# Nanobody variants against a Cupriavidus BON domain-containing protein

Target, a BON domain-containing protein from Cupriavidus: MGGYPAGNQSGAAAPVNPRADPAPMGMAAEMSGATSDRAITMNVKSQLLAEKGLTSSGIQVSTQDGVVRLSGTVKNDSERLTALNATRSVAGVKSVEDAMRVGK

Starting nanobody, numbered sequentially along the chain: EVQLQASGGGLVQPGGSLRLSCAASGITFGLGIMSWYRQAPGKQREVVATIVNPTIQLYQDSVEGRFTISRDMAKNTVYLQMNSLKPEDTAVYFCNARRVGEDYKEYWGQGTQVTVSS

Predicted complex (target, then binder):
Amino acid sequence: MGGYPAGNQSGAAAPVNPRADPAPMGMAAEMSGATSDRAITMNVKSQLLAEKGLTSSGIQVSTQDGVVRLSGTVKNDSERLTALNATRSVAGVKSVEDAMRVGK
Amino acid sequence: EVQLQASGGGLVQPGGSLRLSCAASGITFGLGIMSWYRQAPGKQREVVATIVNPTIQLYQDSVEGRFTISRDMAKNTVYLQMNSLKPEDTAVYFCNARRVGEDYKEYWGQGTQVTVSS
């Protein structure tokens, strides 16, 4: 699985194939190395919104060539770390630039 | 063990509708993020819709207003209602689950083909 042939299905003629198993390419870093920056940004945003310990609403996300920049304001250093960790977990992220500031 | 079972793809004419289903086992939906991706021939895989919780859903611009993601917590199933389908929606659609917190594990279902053609 992994990133070798991209398809998660092999060739069936039947349009719906209940036997088309997910490749083990539910891979740890499902890497389309070509994962678009737009997809990375959307996934980072959703990950941040899902973090229960992250109540800050002022974090801004942008991605260029797999480098994610987080900016804006977080409530404290704990939430800053949570945001960084959650962002690093997203597939396709090569690195994270921390431009957030702690504010009230 | 976590398993995602996607279904509901098919052939439909432009303007038509389909509903995709993704049933999950081995994972509690209340703690996971569920997404639908699609990959068209010759294109990169893209995320189409994501549901974070009952009040927060995100959509790619090209499908907003036409597609709706929803989740039935009792059935551990996420749905993608696709209305006003266009030929450019033709793709293999995949469901995905991501855990939140320490392990951040990600899980994929098999693809289901959606073809929009006159």

Every structure and effect described here is computed, with outcomes judged from the predicted interface and none measured.

## R99Y and V100S

Mutating the binder's CDR3 with R99->Y and V100->S is predicted to weaken binding. V100 packs against target A50 and E51, whereas the smaller, polar serine only grazes target Q47. Position 99 hardly reaches Q47 as either residue. The lost nonpolar packing is a plausible cause, though the pose also shifts. The starting design remains the parent sequence, the best so far and the base for the next variant.

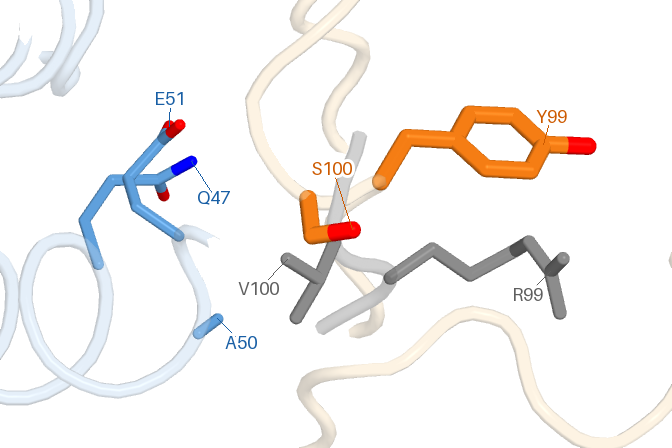
R99->Y and V100->S near target Q47, A50 and E51, with old side chains in gray, new ones in orange and target residues in blue. Throughout, dashed lines are the polar contacts of just the one model drawn; the text goes by what most predictions agree on, which may be fewer bonds.

## T50W and R99E

T50->W in CDR2 with R99->E in CDR3 is predicted to weaken binding severely. In the parent sequence, T50 lightly touches target M42 and S46, and R99 just reaches target Q47. The variant has no reliable pose to inspect. Tryptophan may be too bulky so near the target helix, but the charge reversal at 99 could also contribute.

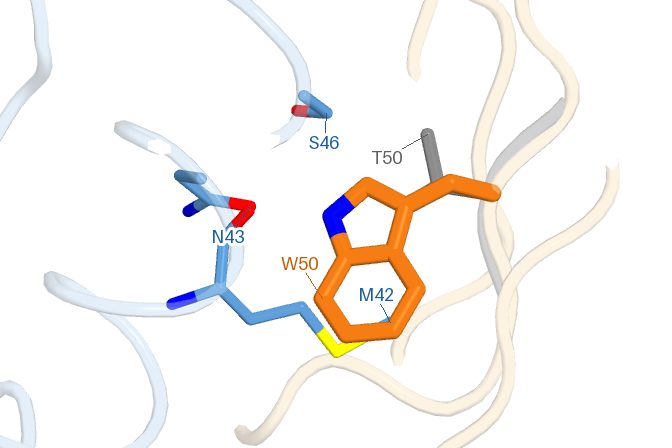
T50->W laid onto the parent pose, beside target M42, N43 and S46.

## R98K and R99Y

A large predicted loss of binding follows the CDR3 mutations R98->K and R99->Y, and no dependable pose emerges. R98 normally packs against target N43 and hydrogen bonds to its backbone, as well as to target S46 and Q47. Lysine keeps the charge but lacks arginine's broad array of hydrogen bond donors. Since R99->Y still allowed a pose earlier, R98->K is the likelier culprit.

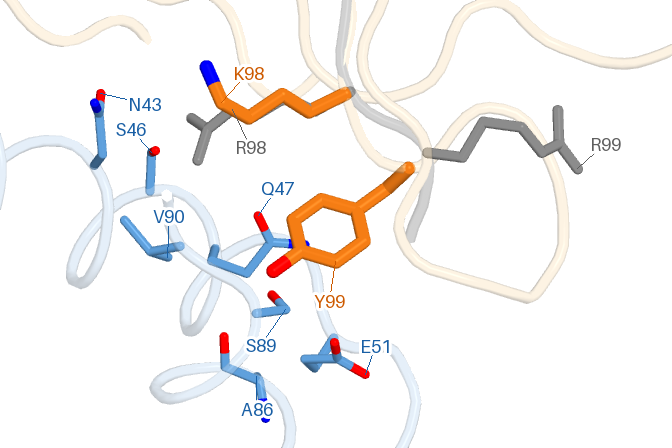
R98->K and R99->Y laid onto the parent pose, near target N43, S46 and Q47.

## Y104R and E106Q

With Y104->R and E106->Q in CDR3, predicted binding is about unchanged. Y104 packs against target Q47, A86 and S89 and hydrogen bonds to target E51. Arginine instead forms a salt bridge with E51 and lies along target N85, A86 and S89, apparently filling a similar role. Position 106 only brushes target A91 either way. The parent sequence stays.

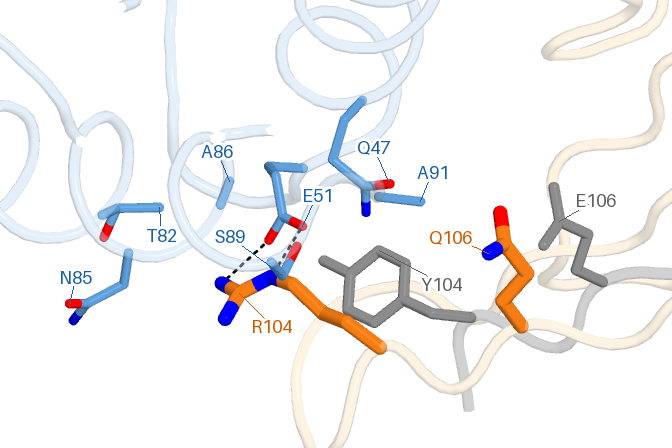
Y104->R and E106->Q with target Q47, E51, N85, A86, S89 and A91.

## Q57E and V100A

Q57->E in CDR2 and V100->A in CDR3 are together predicted to strengthen binding. Position 57 has no stable target contact before or after, and alanine keeps valine's packing against target A50 and E51. The pose shifts, and the backbones of binder R99 and G101 gain hydrogen bonds to target Q47 and E51, respectively. A smaller side chain may let the loop settle closer, although the same bonds appeared in the previous variant without a net gain. This variant becomes the parent sequence.

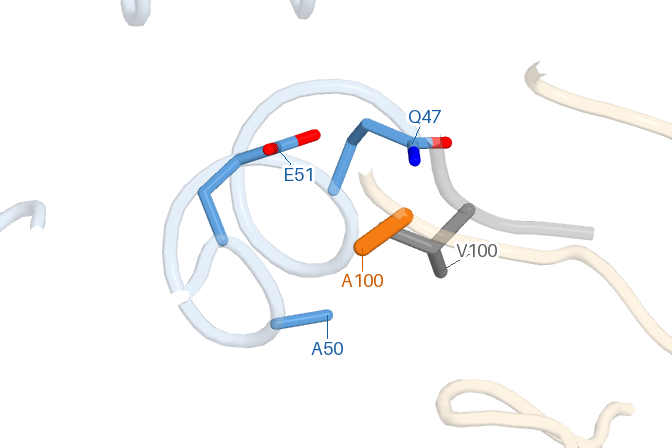
V100->A beside target Q47, A50 and E51.

## L58F and Y59H

The CDR2 pair L58->F and Y59->H is expected to weaken binding. Phenylalanine extends leucine's packing on target M42 and S46 to K45 and L49, while position 59 still only skims M42. Binder D61 also gains a salt bridge with target R38 in the shifted pose. These added contacts do not explain the loss, and neither mutation is kept.

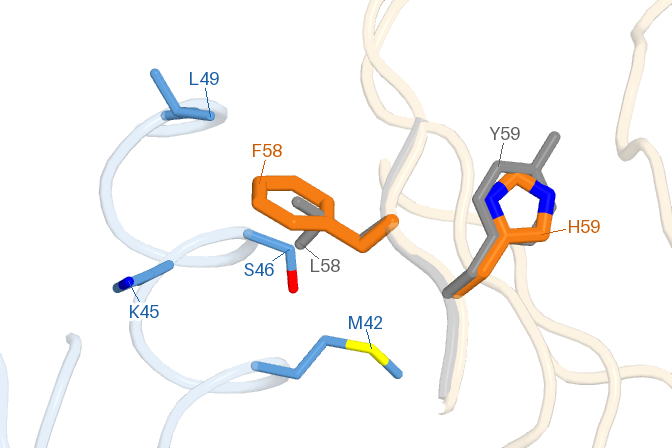
L58->F and Y59->H on the variant's pose, with target M42, K45, S46 and L49.

## R99L and Y104F

Binding is predicted to weaken sharply with R99->L and Y104->F in CDR3. In this parent sequence, Y104 packs against target Q47, N85, A86 and S89 and hydrogen bonds to the A86 backbone. Phenylalanine lacks the hydroxyl and packs only against target Q47 and A50. Position 99 loses its backbone bond to Q47, and binder A100 and G101 also let go of the target, suggesting that the pair unseats much of the loop.

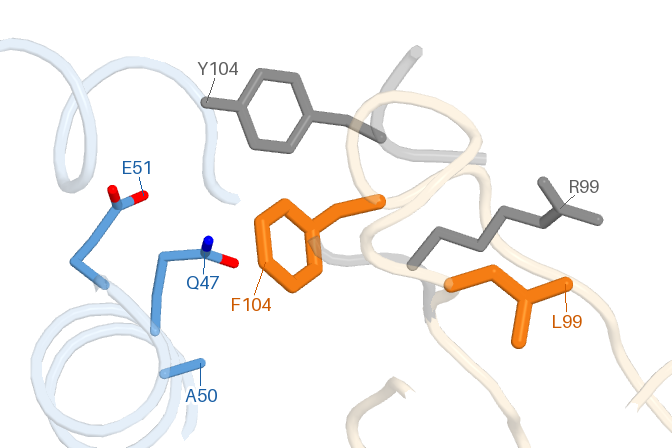
R99->L and Y104->F on the variant's pose, near target Q47, A50 and E51.

## T50K and Y59F

T50->K and Y59->F, both in CDR2, are predicted to weaken binding greatly. Where threonine made only slight contact, lysine packs against target M42 and N43 and hydrogen bonds to N43. Meanwhile, binder Y37 and R98 lose their hold on N43, and R98 bonds to the backbone of target S89. Position 59 stays at the fringe of M42. The long lysine may displace better partners for N43.

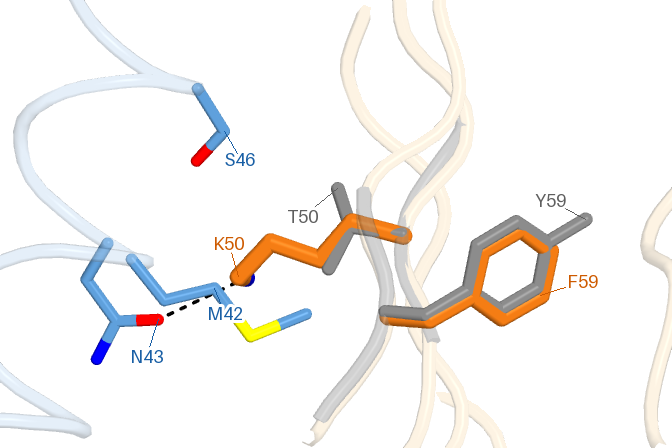
T50->K and Y59->F on the variant's pose, beside target M42, N43 and S46.

## Y59L and Y104W

Combining Y59->L in CDR2 with Y104->W in CDR3 causes a steep drop in predicted binding. Leucine, like tyrosine, scarcely meets target M42. Tryptophan retains only target S89 from among Y104's contacts, and binder R99 loses its backbone bond to target Q47. The larger ring probably fits poorly where tyrosine bridged Q47 and the helix carrying A86.

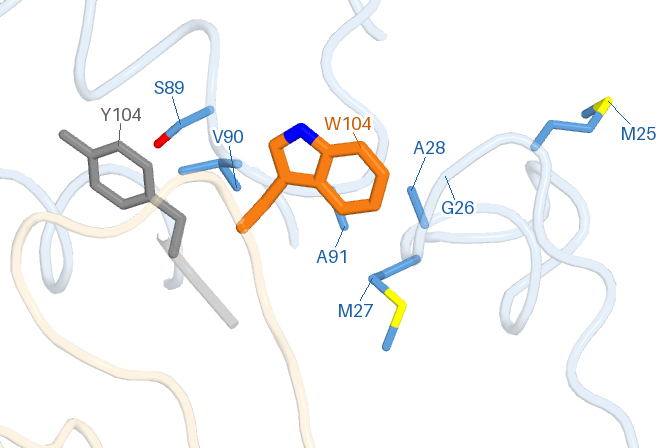
Y104->W on the variant's pose, with target S89, V90, A91 and the M25 to A28 stretch.

## T50N and I56L

The CDR2 mutations T50->N and I56->L leave predicted binding essentially level. Asparagine turns threonine's light touch into packing against target M42 and S46, with hydrogen bonds to target N43 and S46. Leucine rests on target L49 as isoleucine did. Binder Y37 and R98 each lose a bond to N43, while R98 gains bonds to target S89 and binder D61 pairs with target R38. Gains and losses appear to cancel, and the parent sequence is retained.

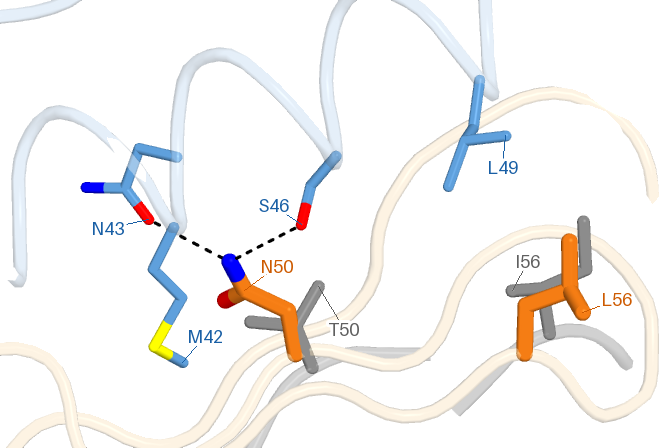
T50->N and I56->L with target M42, N43, S46 and L49.

## L58I and Y104W

L58->I in CDR2 alongside Y104->W in CDR3 is predicted to weaken binding drastically, leaving no trustworthy pose. The pair disturbs both L58's packing on target M42 and S46 and Y104's contacts around target A86. Tryptophan has now appeared in two strongly disfavored variants, but isoleucine's branching near the backbone may add to the problem.

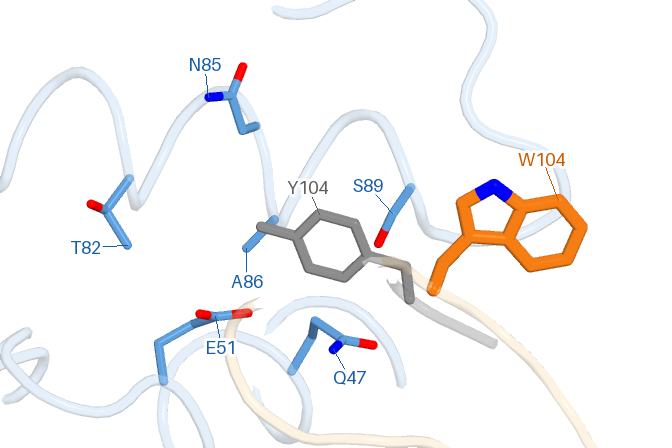
Y104->W laid onto the parent pose, among target Q47, E51, N85, A86 and S89.

## G32A and E102G

Stronger binding is predicted for G32->A in CDR1 with E102->G in CDR3. Position 32 barely meets target A50 before or after, and position 102 has no lasting target contact. The pose shifts and binder A100 loses its packing on target E51, so direct contacts do not account for the gain. Altered loop flexibility, or removing a negative charge from the loop that faces E51, might help. Both mutations enter the parent sequence.

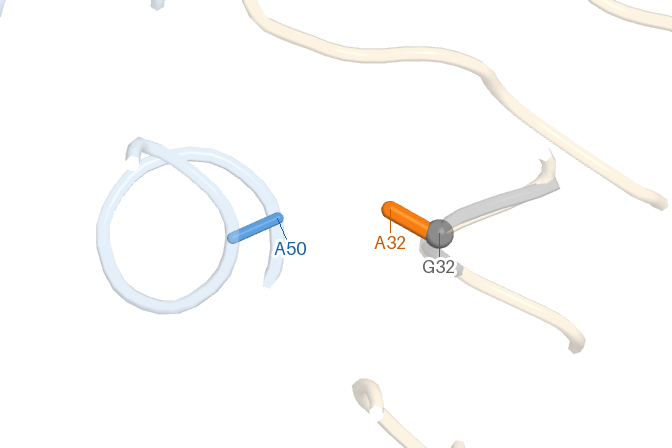
G32->A on the variant's pose, near target A50.

## V52N and L58I

In CDR2, V52->N and L58->I are predicted to weaken binding substantially, and the variant cannot be placed with confidence. In the parent sequence, V52 packs against target S46, L49 and A50, and L58 against S46 and L49. A polar amide likely suits this largely nonpolar patch poorly. However, L58->I has now twice accompanied loss of the pose, so either mutation could be responsible.

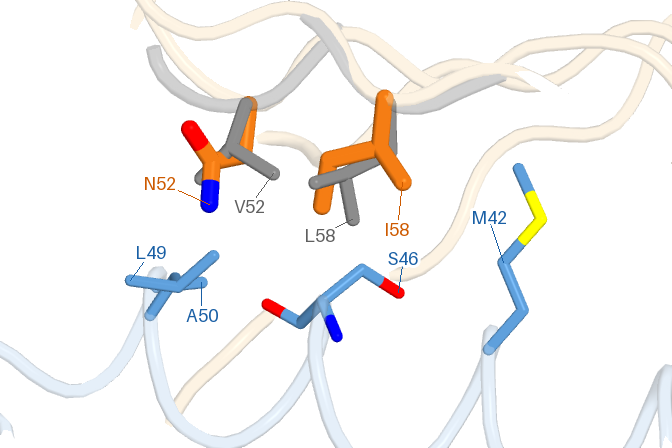
V52->N and L58->I laid onto the parent pose, against target M42, S46, L49 and A50.

## F29S and N53G

F29->S in CDR1 plus N53->G in CDR2 is predicted to strengthen binding. Neither position holds a steady target contact in either form, and in the shifted pose binder I56 stops packing against target L49. The contacts offer no explanation, though an indirect effect on loop shape is possible. The variant is carried forward as the parent sequence.

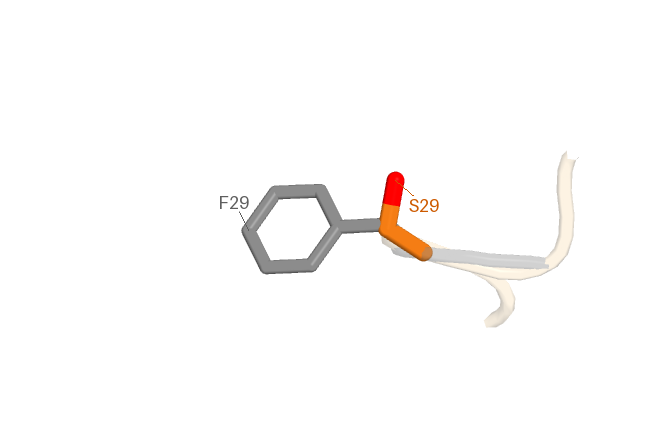
F29->S on the variant's pose, with no target residue close enough to be drawn.

## R98Y and G101R

Predicted binding weakens dramatically when CDR3 carries R98->Y and G101->R, and no convincing pose is found. Tyrosine is unlikely to reproduce R98's hydrogen bonds to target N43, S46 and Q47. Arginine at 101 may also restrict the backbone that glycine presents to target E51. The two effects cannot be separated here.

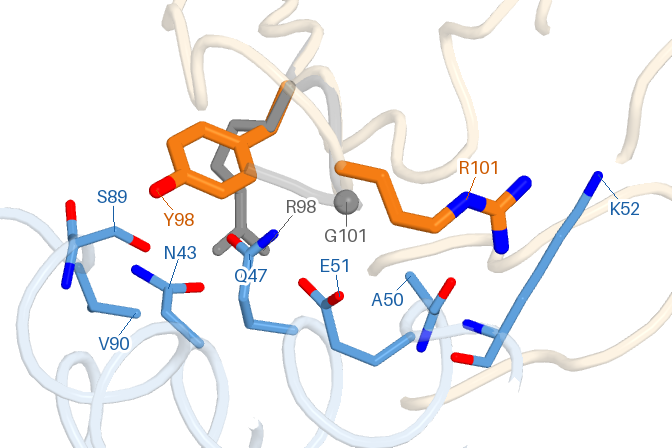
R98->Y and G101->R laid onto the parent pose, near target N43, Q47, E51 and K52.

## G101L and E106D

The CDR3 mutations G101->L and E106->D are predicted to weaken binding. Leucine preserves the backbone bond to target E51, while the shorter aspartate loses a faint contact with target A91. More notably, binder R98 gives up target N43 and S46 and bonds to target S89 instead. That rearrangement may underlie the loss, and the parent sequence stands.

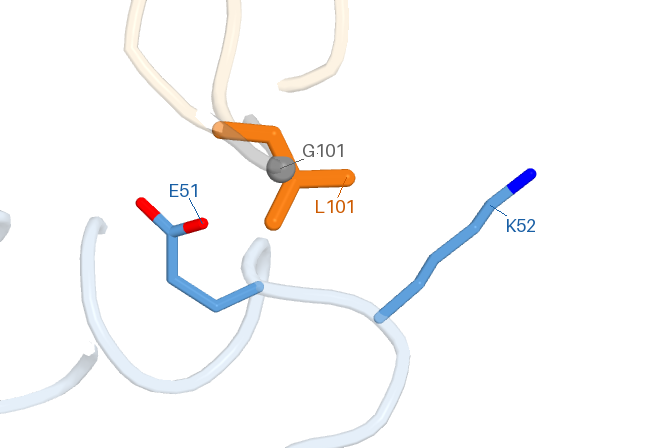
G101->L beside target E51 and K52.

## R98Y and Y104F

Pairing R98->Y with Y104->F in CDR3 is predicted to weaken binding heavily, with no credible pose. It removes both the arginine that bonds to target N43, S46 and Q47 and the hydroxyl of Y104, a residue that here bonds to target E51. Losing two polar anchors together probably leaves the loop poorly secured, and the variant is dropped.

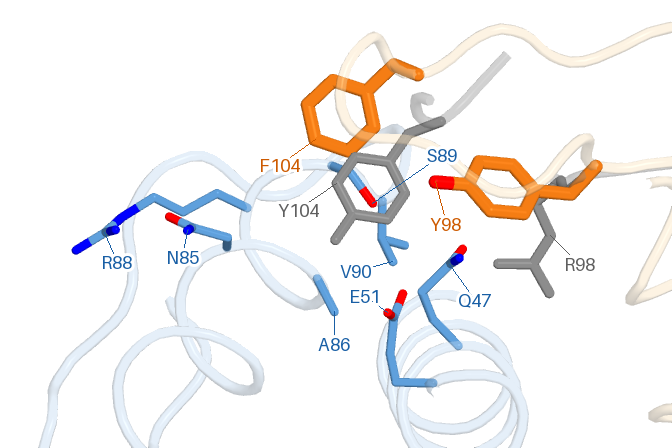
R98->Y and Y104->F laid onto the parent pose, with target Q47, E51, N85, A86 and S89.

## The final design

The best design carries F29->S, G32->A, N53->G, Q57->E, V100->A and E102->G. It has a confidently modelled interface and is predicted to bind far more strongly than the starting nanobody.

Final sequence: EVQLQASGGGLVQPGGSLRLSCAASGITSGLAIMSWYRQAPGKQREVVATIVGPTIELYQDSVEGRFTISRDMAKNTVYLQMNSLKPEDTAVYFCNARRAGGDYKEYWGQGTQVTVSS

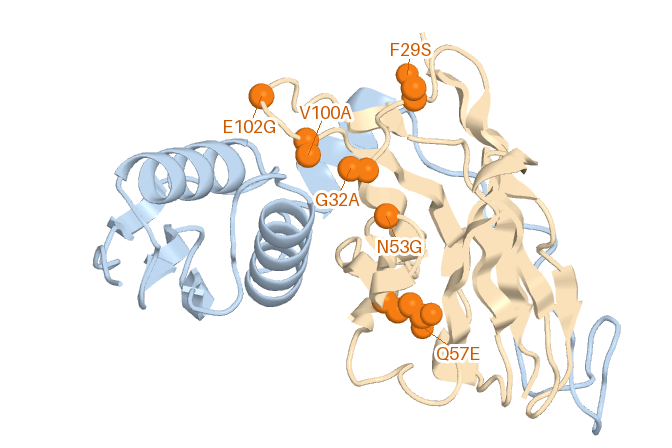
The final complex, with the target in pale blue, the binder in pale orange and side chains that differ from the start as orange spheres.

## What this target wants from a binder

The predictions favor a binder that covers the target helix from R38 to A50 and reaches across to N85, A86 and S89. Two CDR3 residues appear central. Arginine at 98 hydrogen bonds to target N43, S46 and Q47, and every variant replacing it loses a reliable pose. Position 104 favors a long side chain with a polar tip that can reach target E51, either tyrosine or, in one variant, arginine. The backbones of binder R99 and G101 add bonds to target Q47 and E51.

Around target S46, L49 and A50, the models favor modest nonpolar side chains: binder I33, V52, L58 and A100. The framework completes the interface, with Y37 bonding to target N43, Q44 to the A34 backbone, E46 pairing with R38, and V47 packing against A39 and M42. Binder position 50 seems to suit a compact polar residue such as threonine or asparagine.

The predictions argue against lysine or tryptophan at binder position 50, isoleucine or phenylalanine at 58, and phenylalanine or tryptophan at 104. All mutations were tested in pairs, so these individual preferences are inferences. Extra contacts alone are a poor guide: the predicted gains come from keeping the anchors while changing, and mostly shrinking, loop residues at or beyond the edge of the interface.